Minibinder substitutions against an Okeania GAF domain

The binder covers a surface of a GAF domain-containing protein from Okeania where two helices and their neighbouring loops present hydrophobic side chains among charged and polar ones. The 71-residue minibinder meets it mainly through helix 4 and the tail beyond, with some contact from helix 3. Every structure and outcome here is computed; nothing is measured.

Target sequence: MNESITISLEKICVSTNFPYGEAWIPDEDKNLLQLSSSYYINSGFGNKDLEQFWVCSQDFILSRGEGLPGRVWLSKQPEWIIDVTIESEGYFLRNQIAKAFGVKSGFSIPVITQNKVLIVLAFFTAQTRSKDTKIIEIATSQAESLGQLLFNL

Starting binder: ELRKFLKNLGLSEEEAEKLEKIFKKFLKSGNVDEFREYLRKNFSEELVRPLLSYYLRFYYSKKGFRLRRRR

Predicted structure:
């Protein structure tokens, strides 16, 4: 499972030109969303800041509907934020971590099989970016492939 | 603990004592932007990153967000 998640994160990051990808694993019974150990950071400039964003993010436990990943878990729909640093903490809990380490735009997509969210993926970049439906389409296609792979295991 | 963390980064006793007081001051105020600027003015990026990460962990803990415990 973790290897498949990492490969999917890398494929999405490379095809969308987003430098950072992470995965959140829901626990329905406990109403918890926690980061998987699987992540992807490209080897370009600024990767040390993205590593610290990852390090700080590992501590968070989210509930359904809480923050960007929690809202995607709830809605089962993609969500895009143009600049997470200007959002309230209630809207993007990690806003101060994003400011500290240069994270601006992000989007999140669900990995769904049989109407159940298995994983919530999130991607971030250092640039502000308006919602890009082509990027969402590319990422969603890869997320569907991941969902199919995990269902057949 | 904060003092042990600071010494592990290679700070002298004097530096660690000074920064510990500043750390506690900014944890009380919650002014992340001012603390970040203080760190950038006084330390290289190699030190700013881990110092800021450590501070942010306590910043979020004080706000009552659910955080995973490390140790």
């Amino acid at each position: 499972m973790n290897e498949s998640i990492t490969i999917s994160l890398e494929k999405i990051c490379v095809s969308t030109n987003f430098p950072y990808g992470e995965a959140w694993i829901p626990d329905e019974d406990k109403n918890l969303l926690q980061l998987s150990s699987s992540y992807y950071i490209n080897s370009g400039f600024g990767n040390k800041d993205l590593e610290q964003f990852w390090v700080c993010s590992q501590d968070f436990i989210l509930s359904r509907g809480e923050g960007l990943p929690g809202r995607v878990w709830l809605s089962k729909q993609p969500e895009w934020i143009i600049d997470v640093t200007i959002e309230s903490e209630g809207y993007f809990l990690r806003n101060q971590i994003a400011k500290a380490f240069g994270v601006k735009s992000g989007f999140s997509i669900p990995v769904i099989t049989q109407n159940k969210v298995l994983i919530v993926l999130a991607f971030f970049t250092a640039q502000t970016r308006s919602k890009d439906t082509k990027i969402i389409e590319i990422a969603t296609s890869q997320a569907e492939s991941l969902g199919q792979l995990l269902f057949n295991l | 603990e904060l003092r042990k963390f600071l010494k592990n980064l290679g700070l002298s006793e004097e530096e660690a004592e000074k920064l510990e007081k500043i750390f506690k001051k900014f944890l009380k105020s919650g002014n992340v932007d001012e603390f970040r600027e203080y760190l950038r003015k006084n330390f290289s990026e190699e030190l700013v990153r881990p110092l800021l990460s450590y501070y942010l962990r306590f910043y979020y803990s004080k706000k009552g967000f659910r955080l995973r415990r490390r140790r």

Each step alters the running best, initially the starting binder. Residues belong to the binder unless marked as the target's.

Step 1 is R49Q/L52I, in helix 4. R49 lies against target K48, Q52 and F101 and salt-bridges target D49; L52 contacts target A100 and F101. Affinity is estimated to be far lower than that of the running best. Q49 retains only target Q52 and I52 only target F101, so lost coverage may be responsible.

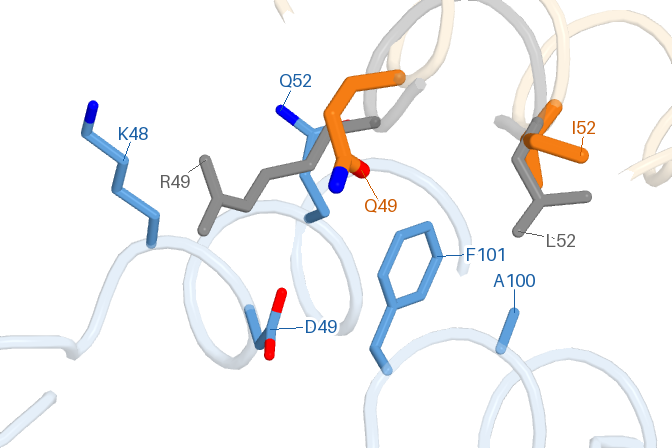
R49Q/L52I beside target K48, D49, Q52, A100 and F101, with old side chains gray, new ones orange and target residues blue. In every panel, a dashed line is a polar contact in that particular model; the description keeps to bonds found in a majority of the models.

Step 2 is D33E/R68K. D33, in helix 3, salt-bridges target K99; R68, in the tail, contacts target Q34, D59 and I61. Predicted binding is essentially unaffected. Both substitutions conserve charge: E33 still touches target K99, without the salt bridge, and K68 keeps its neighbours and a backbone hydrogen bond to target D59.

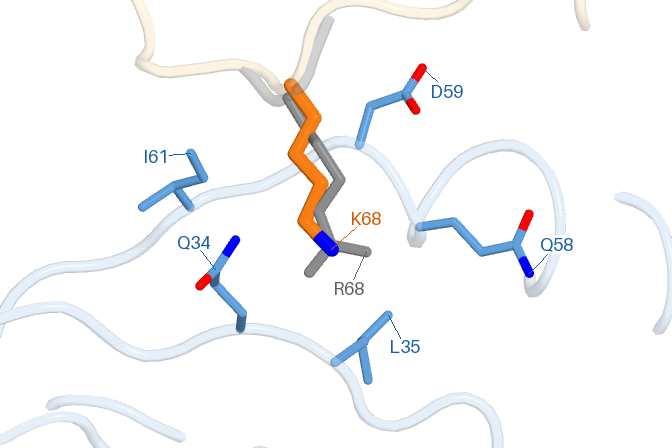
R68K with target Q34, D59 and I61.

Step 3 is R49Q/Y59F, replacing the arginine that pairs with target D49 and a helix 4 tyrosine that hydrogen-bonds to target E89. Predicted affinity: much worsened. Q49 manages only a neutral hydrogen bond to target D49, and F59 has no hydroxyl for target E89. Either loss could matter.

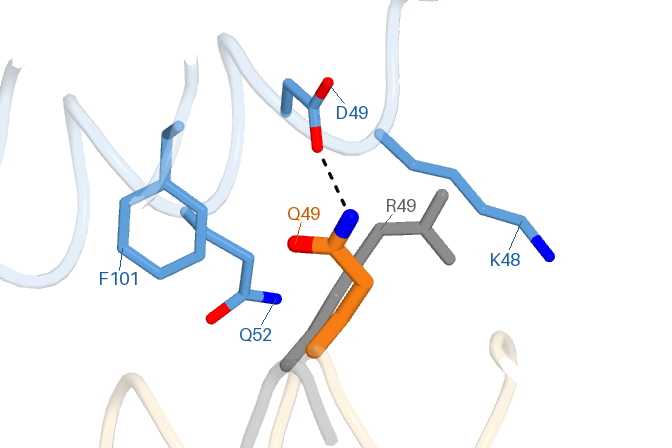
R49Q with target K48, D49, Q52 and F101.

Step 4 is R49W/R57K. These helix 4 arginines salt-bridge target D49 and D59, respectively. The variant's predicted affinity decreases. W49 lies against target K48 and Q52 but misses target F101, while K57 only grazes target D59. The salt bridges seem to go uncompensated.

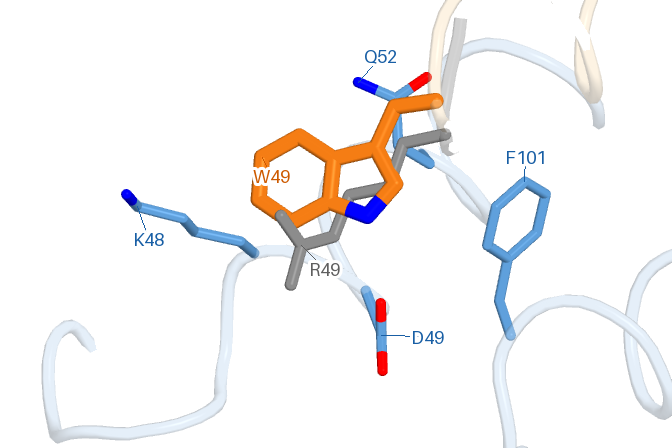
R49W with target K48, D49, Q52 and F101.

Step 5 is V32E/L67F. V32, in helix 3, touches target Q96; L67, in the tail, rests against target D59 and F60. Affinity is estimated to fall below that of the running best. E32 keeps its contact, but F67 loses target F60, perhaps because a ring fits less well than leucine.

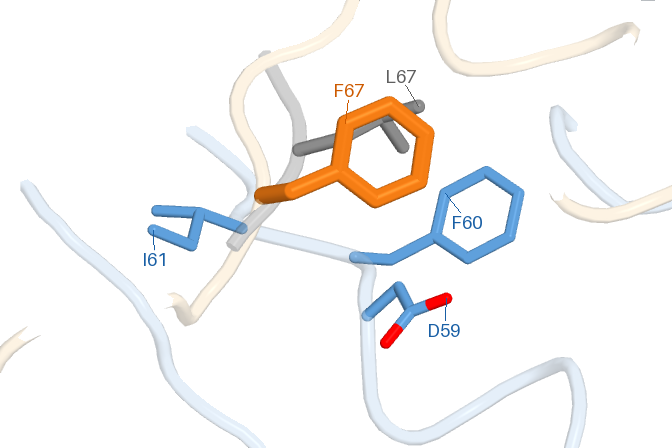
L67F with target D59, F60 and I61.

Step 6 is S53A/F65Q. S53, in helix 4, hydrogen-bonds to target Q52; F65, in the tail, covers target E89 and L93. Predicted binding suffers badly. A53 cannot make that bond, and Q65 merely brushes target L93. Losing the aromatic cover is a plausible cause, though the substitutions are not separated.

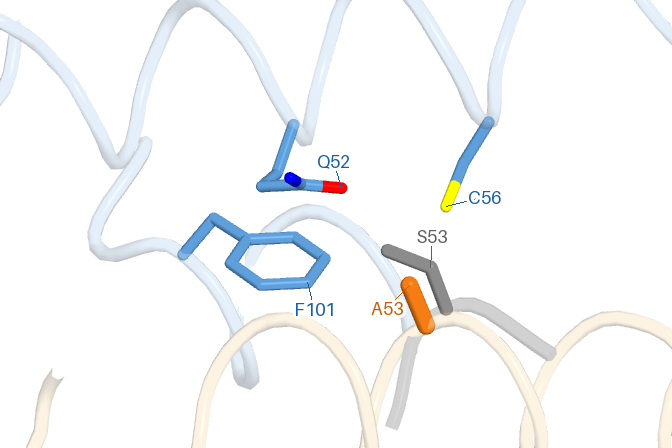
S53A with target Q52, C56 and F101.

Step 7 is Y59W/L67E, replacing the tyrosine bonded to target E89 and the leucine against target D59 and F60. Predicted affinity: worsened. W59 touches target Q96 but lacks the hydrogen bond. E67 makes no lasting contact, possibly repelled by target D59.

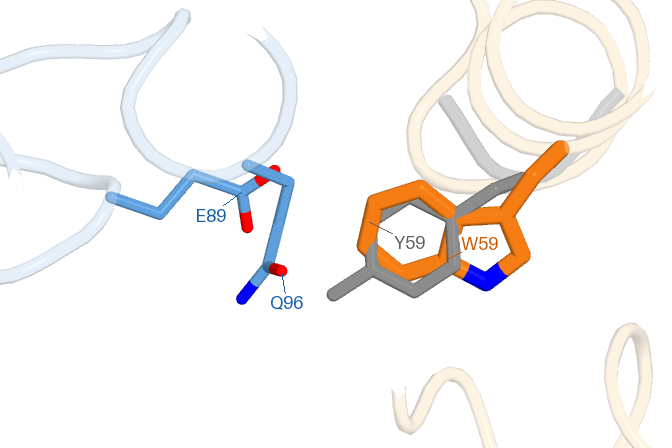
Y59W with target E89 and Q96.

Step 8 is D33T/L52Y. D33 pairs with target K99, and L52 sits against target A100 and F101. Predicted affinity decreases sharply. The variant cannot be placed reliably on the target, so its contacts are unknown; tyrosine may be too bulky here.

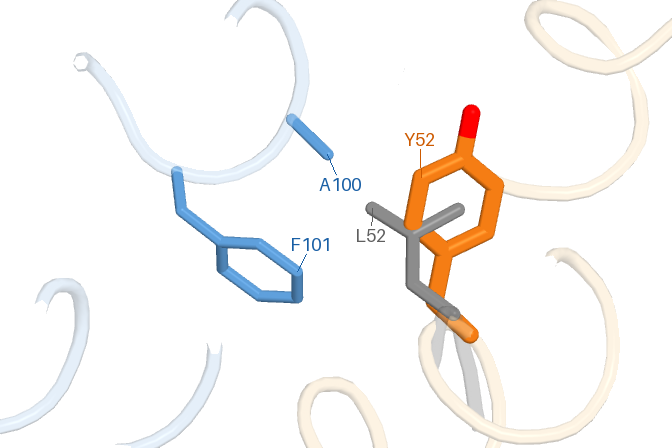
L52Y with target A100 and F101.

Step 9 is Y60G/R68K. Y60, in helix 4, nestles among target F60, L93, Q96 and I97 and hydrogen-bonds to the target backbone; R68 lies along target D59 and I61. Affinity is estimated to be far below that of the running best, and no dependable binding mode emerges. Since R68K was tolerated in step 2, the likelier cause is glycine, which removes the ring and tends to destabilize helices.

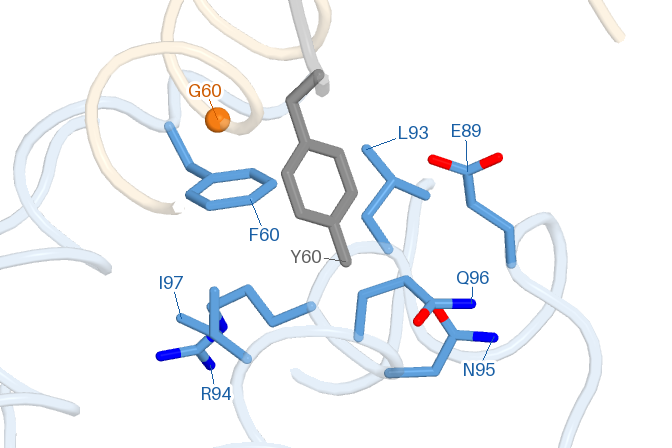
Y60G with target F60, L93, N95, Q96 and I97.

Step 10 is R49F/Y54K. R49 reaches target K48, D49, Q52 and F101; Y54, also in helix 4, has no persistent target contact. Predicted binding improves, and this becomes the running best. F49 gives up the salt bridge but lies against target Q52, V55, C56 and F101, a largely hydrophobic patch that glutamine and tryptophan did not span. That probably explains the gain, although K54, still without contacts, could act indirectly.

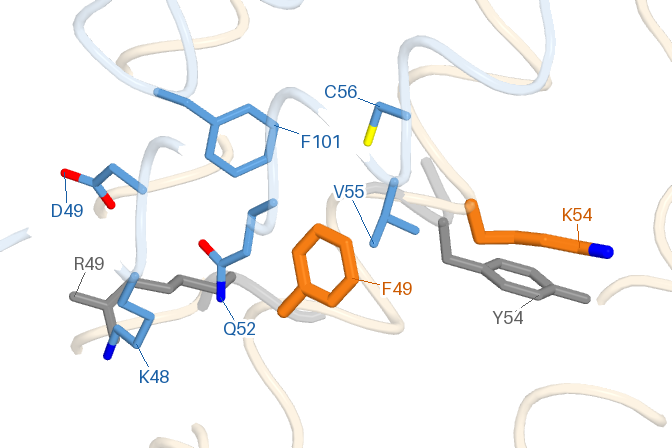
R49F/Y54K with target Q52, V55, C56 and F101.

Step 11 is L56V/Y60H. L56, in helix 4, contacts target Q96, I97 and F101, next to where Y60 meets target F60 and L93. Predicted affinity: greatly worsened. The modelled complex is too uncertain to read, but both replacements are smaller and may underfill the hydrophobic centre.

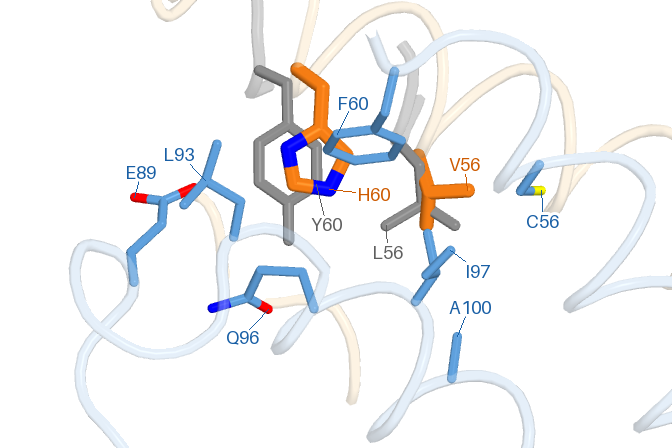
L56V/Y60H with target F60, L93, Q96 and I97.

Step 12 is S53H/R68K. S53 now only skims target C56, while R68 contacts target D59 and I61. Predicted affinity increases, and both substitutions are carried forward. H53 rests against target C56 and hydrogen-bonds to target D59; K68 keeps the backbone bond and adds target Q34. Given step 2, histidine's longer reach is the likelier contributor, though it is not tested alone.

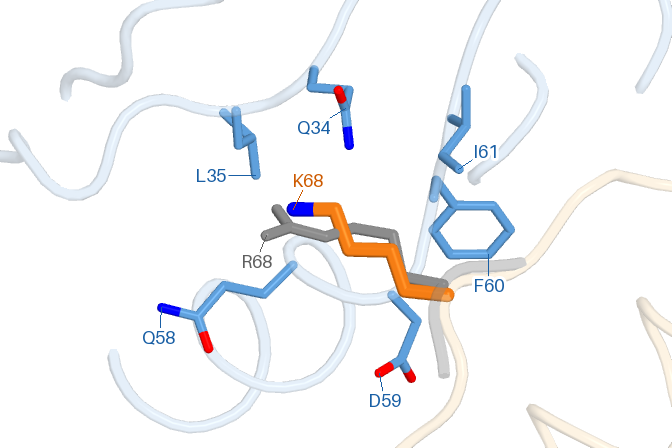
R68K with target Q34, D59 and I61.

Step 13 is V32D/L56G. V32 now touches target Q96, K99 and A100, and L56 touches target Q96, I97 and F101. Affinity is estimated to be much lower than that of the running best, with no trustworthy placement. Glycine probably leaves a hydrophobic gap, and aspartate may add the cost of burying a charge.

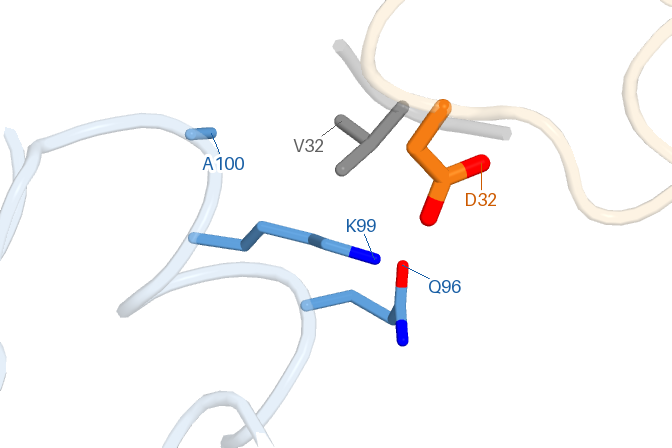
V32D, laid onto the earlier design's pose, with target Q96, K99 and A100.

Step 14 is L67W/K68I. L67 contacts target D59 and F60; K68 contacts target Q34, D59 and I61. Predicted binding suffers. W67 loses target F60, as phenylalanine and glutamate did, and I68 keeps only target I61. Without its backbone bond to target D59, the tail is probably held less firmly.

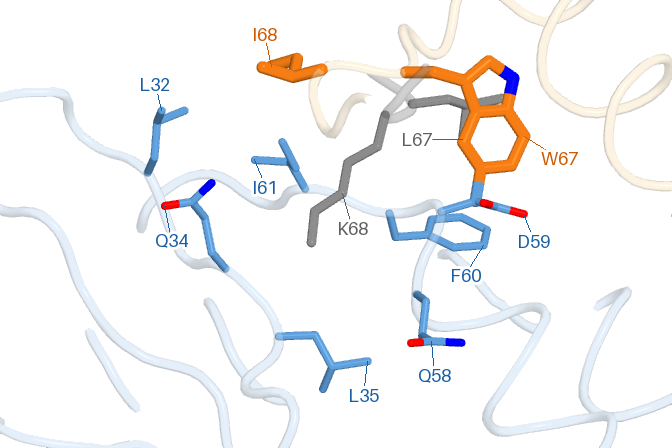
L67W/K68I with target Q34, D59, F60 and I61.

Step 15 is L52E/Y59W. L52 touches target F101, and Y59 hydrogen-bonds to target E89. Predicted affinity: worsened. E52 puts a charge near target A100 and F101 while hardly reaching them. W59 again lacks the hydrogen bond, and K63 loses its salt bridge to target E89. Either substitution could be responsible.

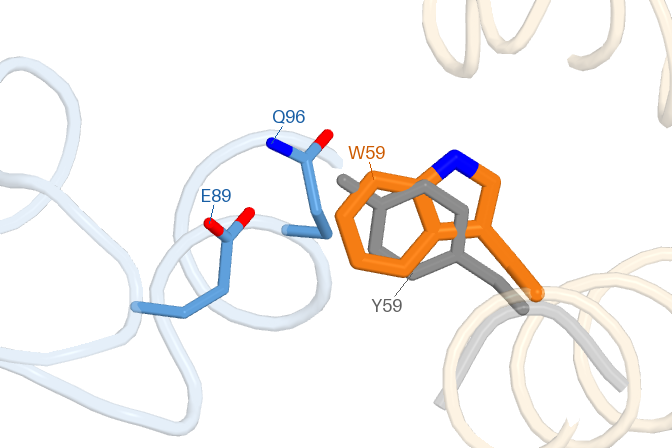
Y59W with target E89 and Q96.

Step 16 is V32S/L52T. V32 sits against target Q96, K99 and A100, and L52 against target F101. Predicted affinity is about maintained, and the running best stays. S32 hydrogen-bonds to target Q96 and the backbone of target A100, while T52 still touches target F101. The new bonds may offset the reduced hydrophobic bulk.

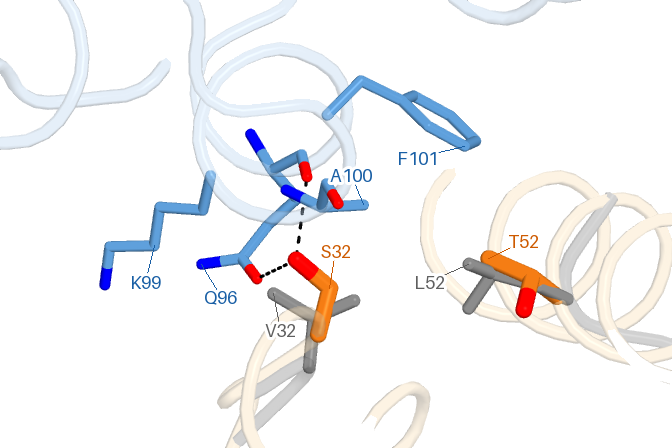
V32S/L52T with target Q96, K99, A100 and F101.

Step 17 is D33E/F65Y. D33 now makes only slight contact with target K99, and F65 covers target E89 and L93. Affinity is estimated to exceed that of the running best, and both substitutions are kept. E33 rests against target K99, while Y65 preserves the ring contacts and adds a hydrogen bond to target E89. That bond is a plausible source of the gain, since D33E made little difference alongside R68K.

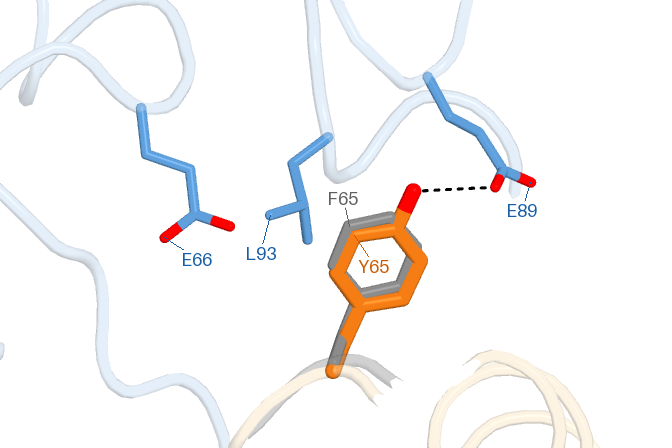
F65Y with target E66, E89 and L93.

The best design overall carries D33E/R49F/S53H/Y54K/F65Y/R68K. It is predicted to bind far better than the starting binder, and its interface is modelled with confidence.

Final binder: ELRKFLKNLGLSEEEAEKLEKIFKKFLKSGNVEEFREYLRKNFSEELVFPLLHKYLRFYYSKKGYRLKRRR

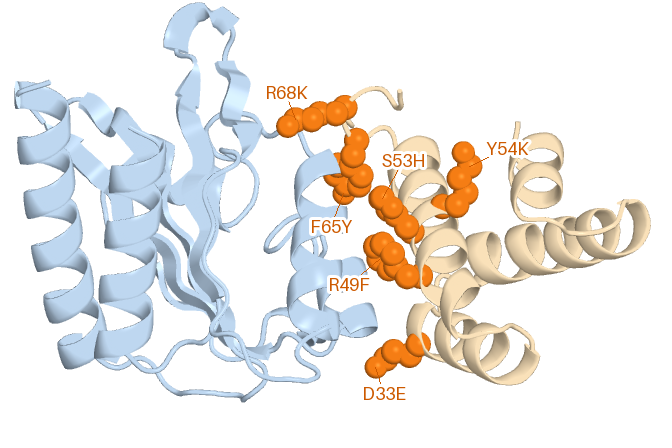
The final complex, target pale blue and binder pale orange, with side chains that differ from the start as orange spheres.

Substitutions always came in pairs, so single-position preferences are inferences. The predictions favor a well-filled hydrophobic centre: phenylalanine at binder position 49 against target V55, C56 and F101, leucine at 56 against target I97, and tyrosine at 60 among target F60, L93 and I97. Around it, they favor partners for the target's acids: Y59, K63 and Y65 for target E89, and H53 and R57 for target D59. The tail does best with leucine at 67 and lysine or arginine at 68, its backbone bonded to target D59 and I61. Position 33 accepts either acid, and serine at 32 with threonine at 52 is tolerated.

The predictions disfavor shrinking positions 56 or 60, removing the ring at 65 or the hydroxyl at 59, placing acids at 32, 52 or 67, and putting aromatic rings at 52 or 67.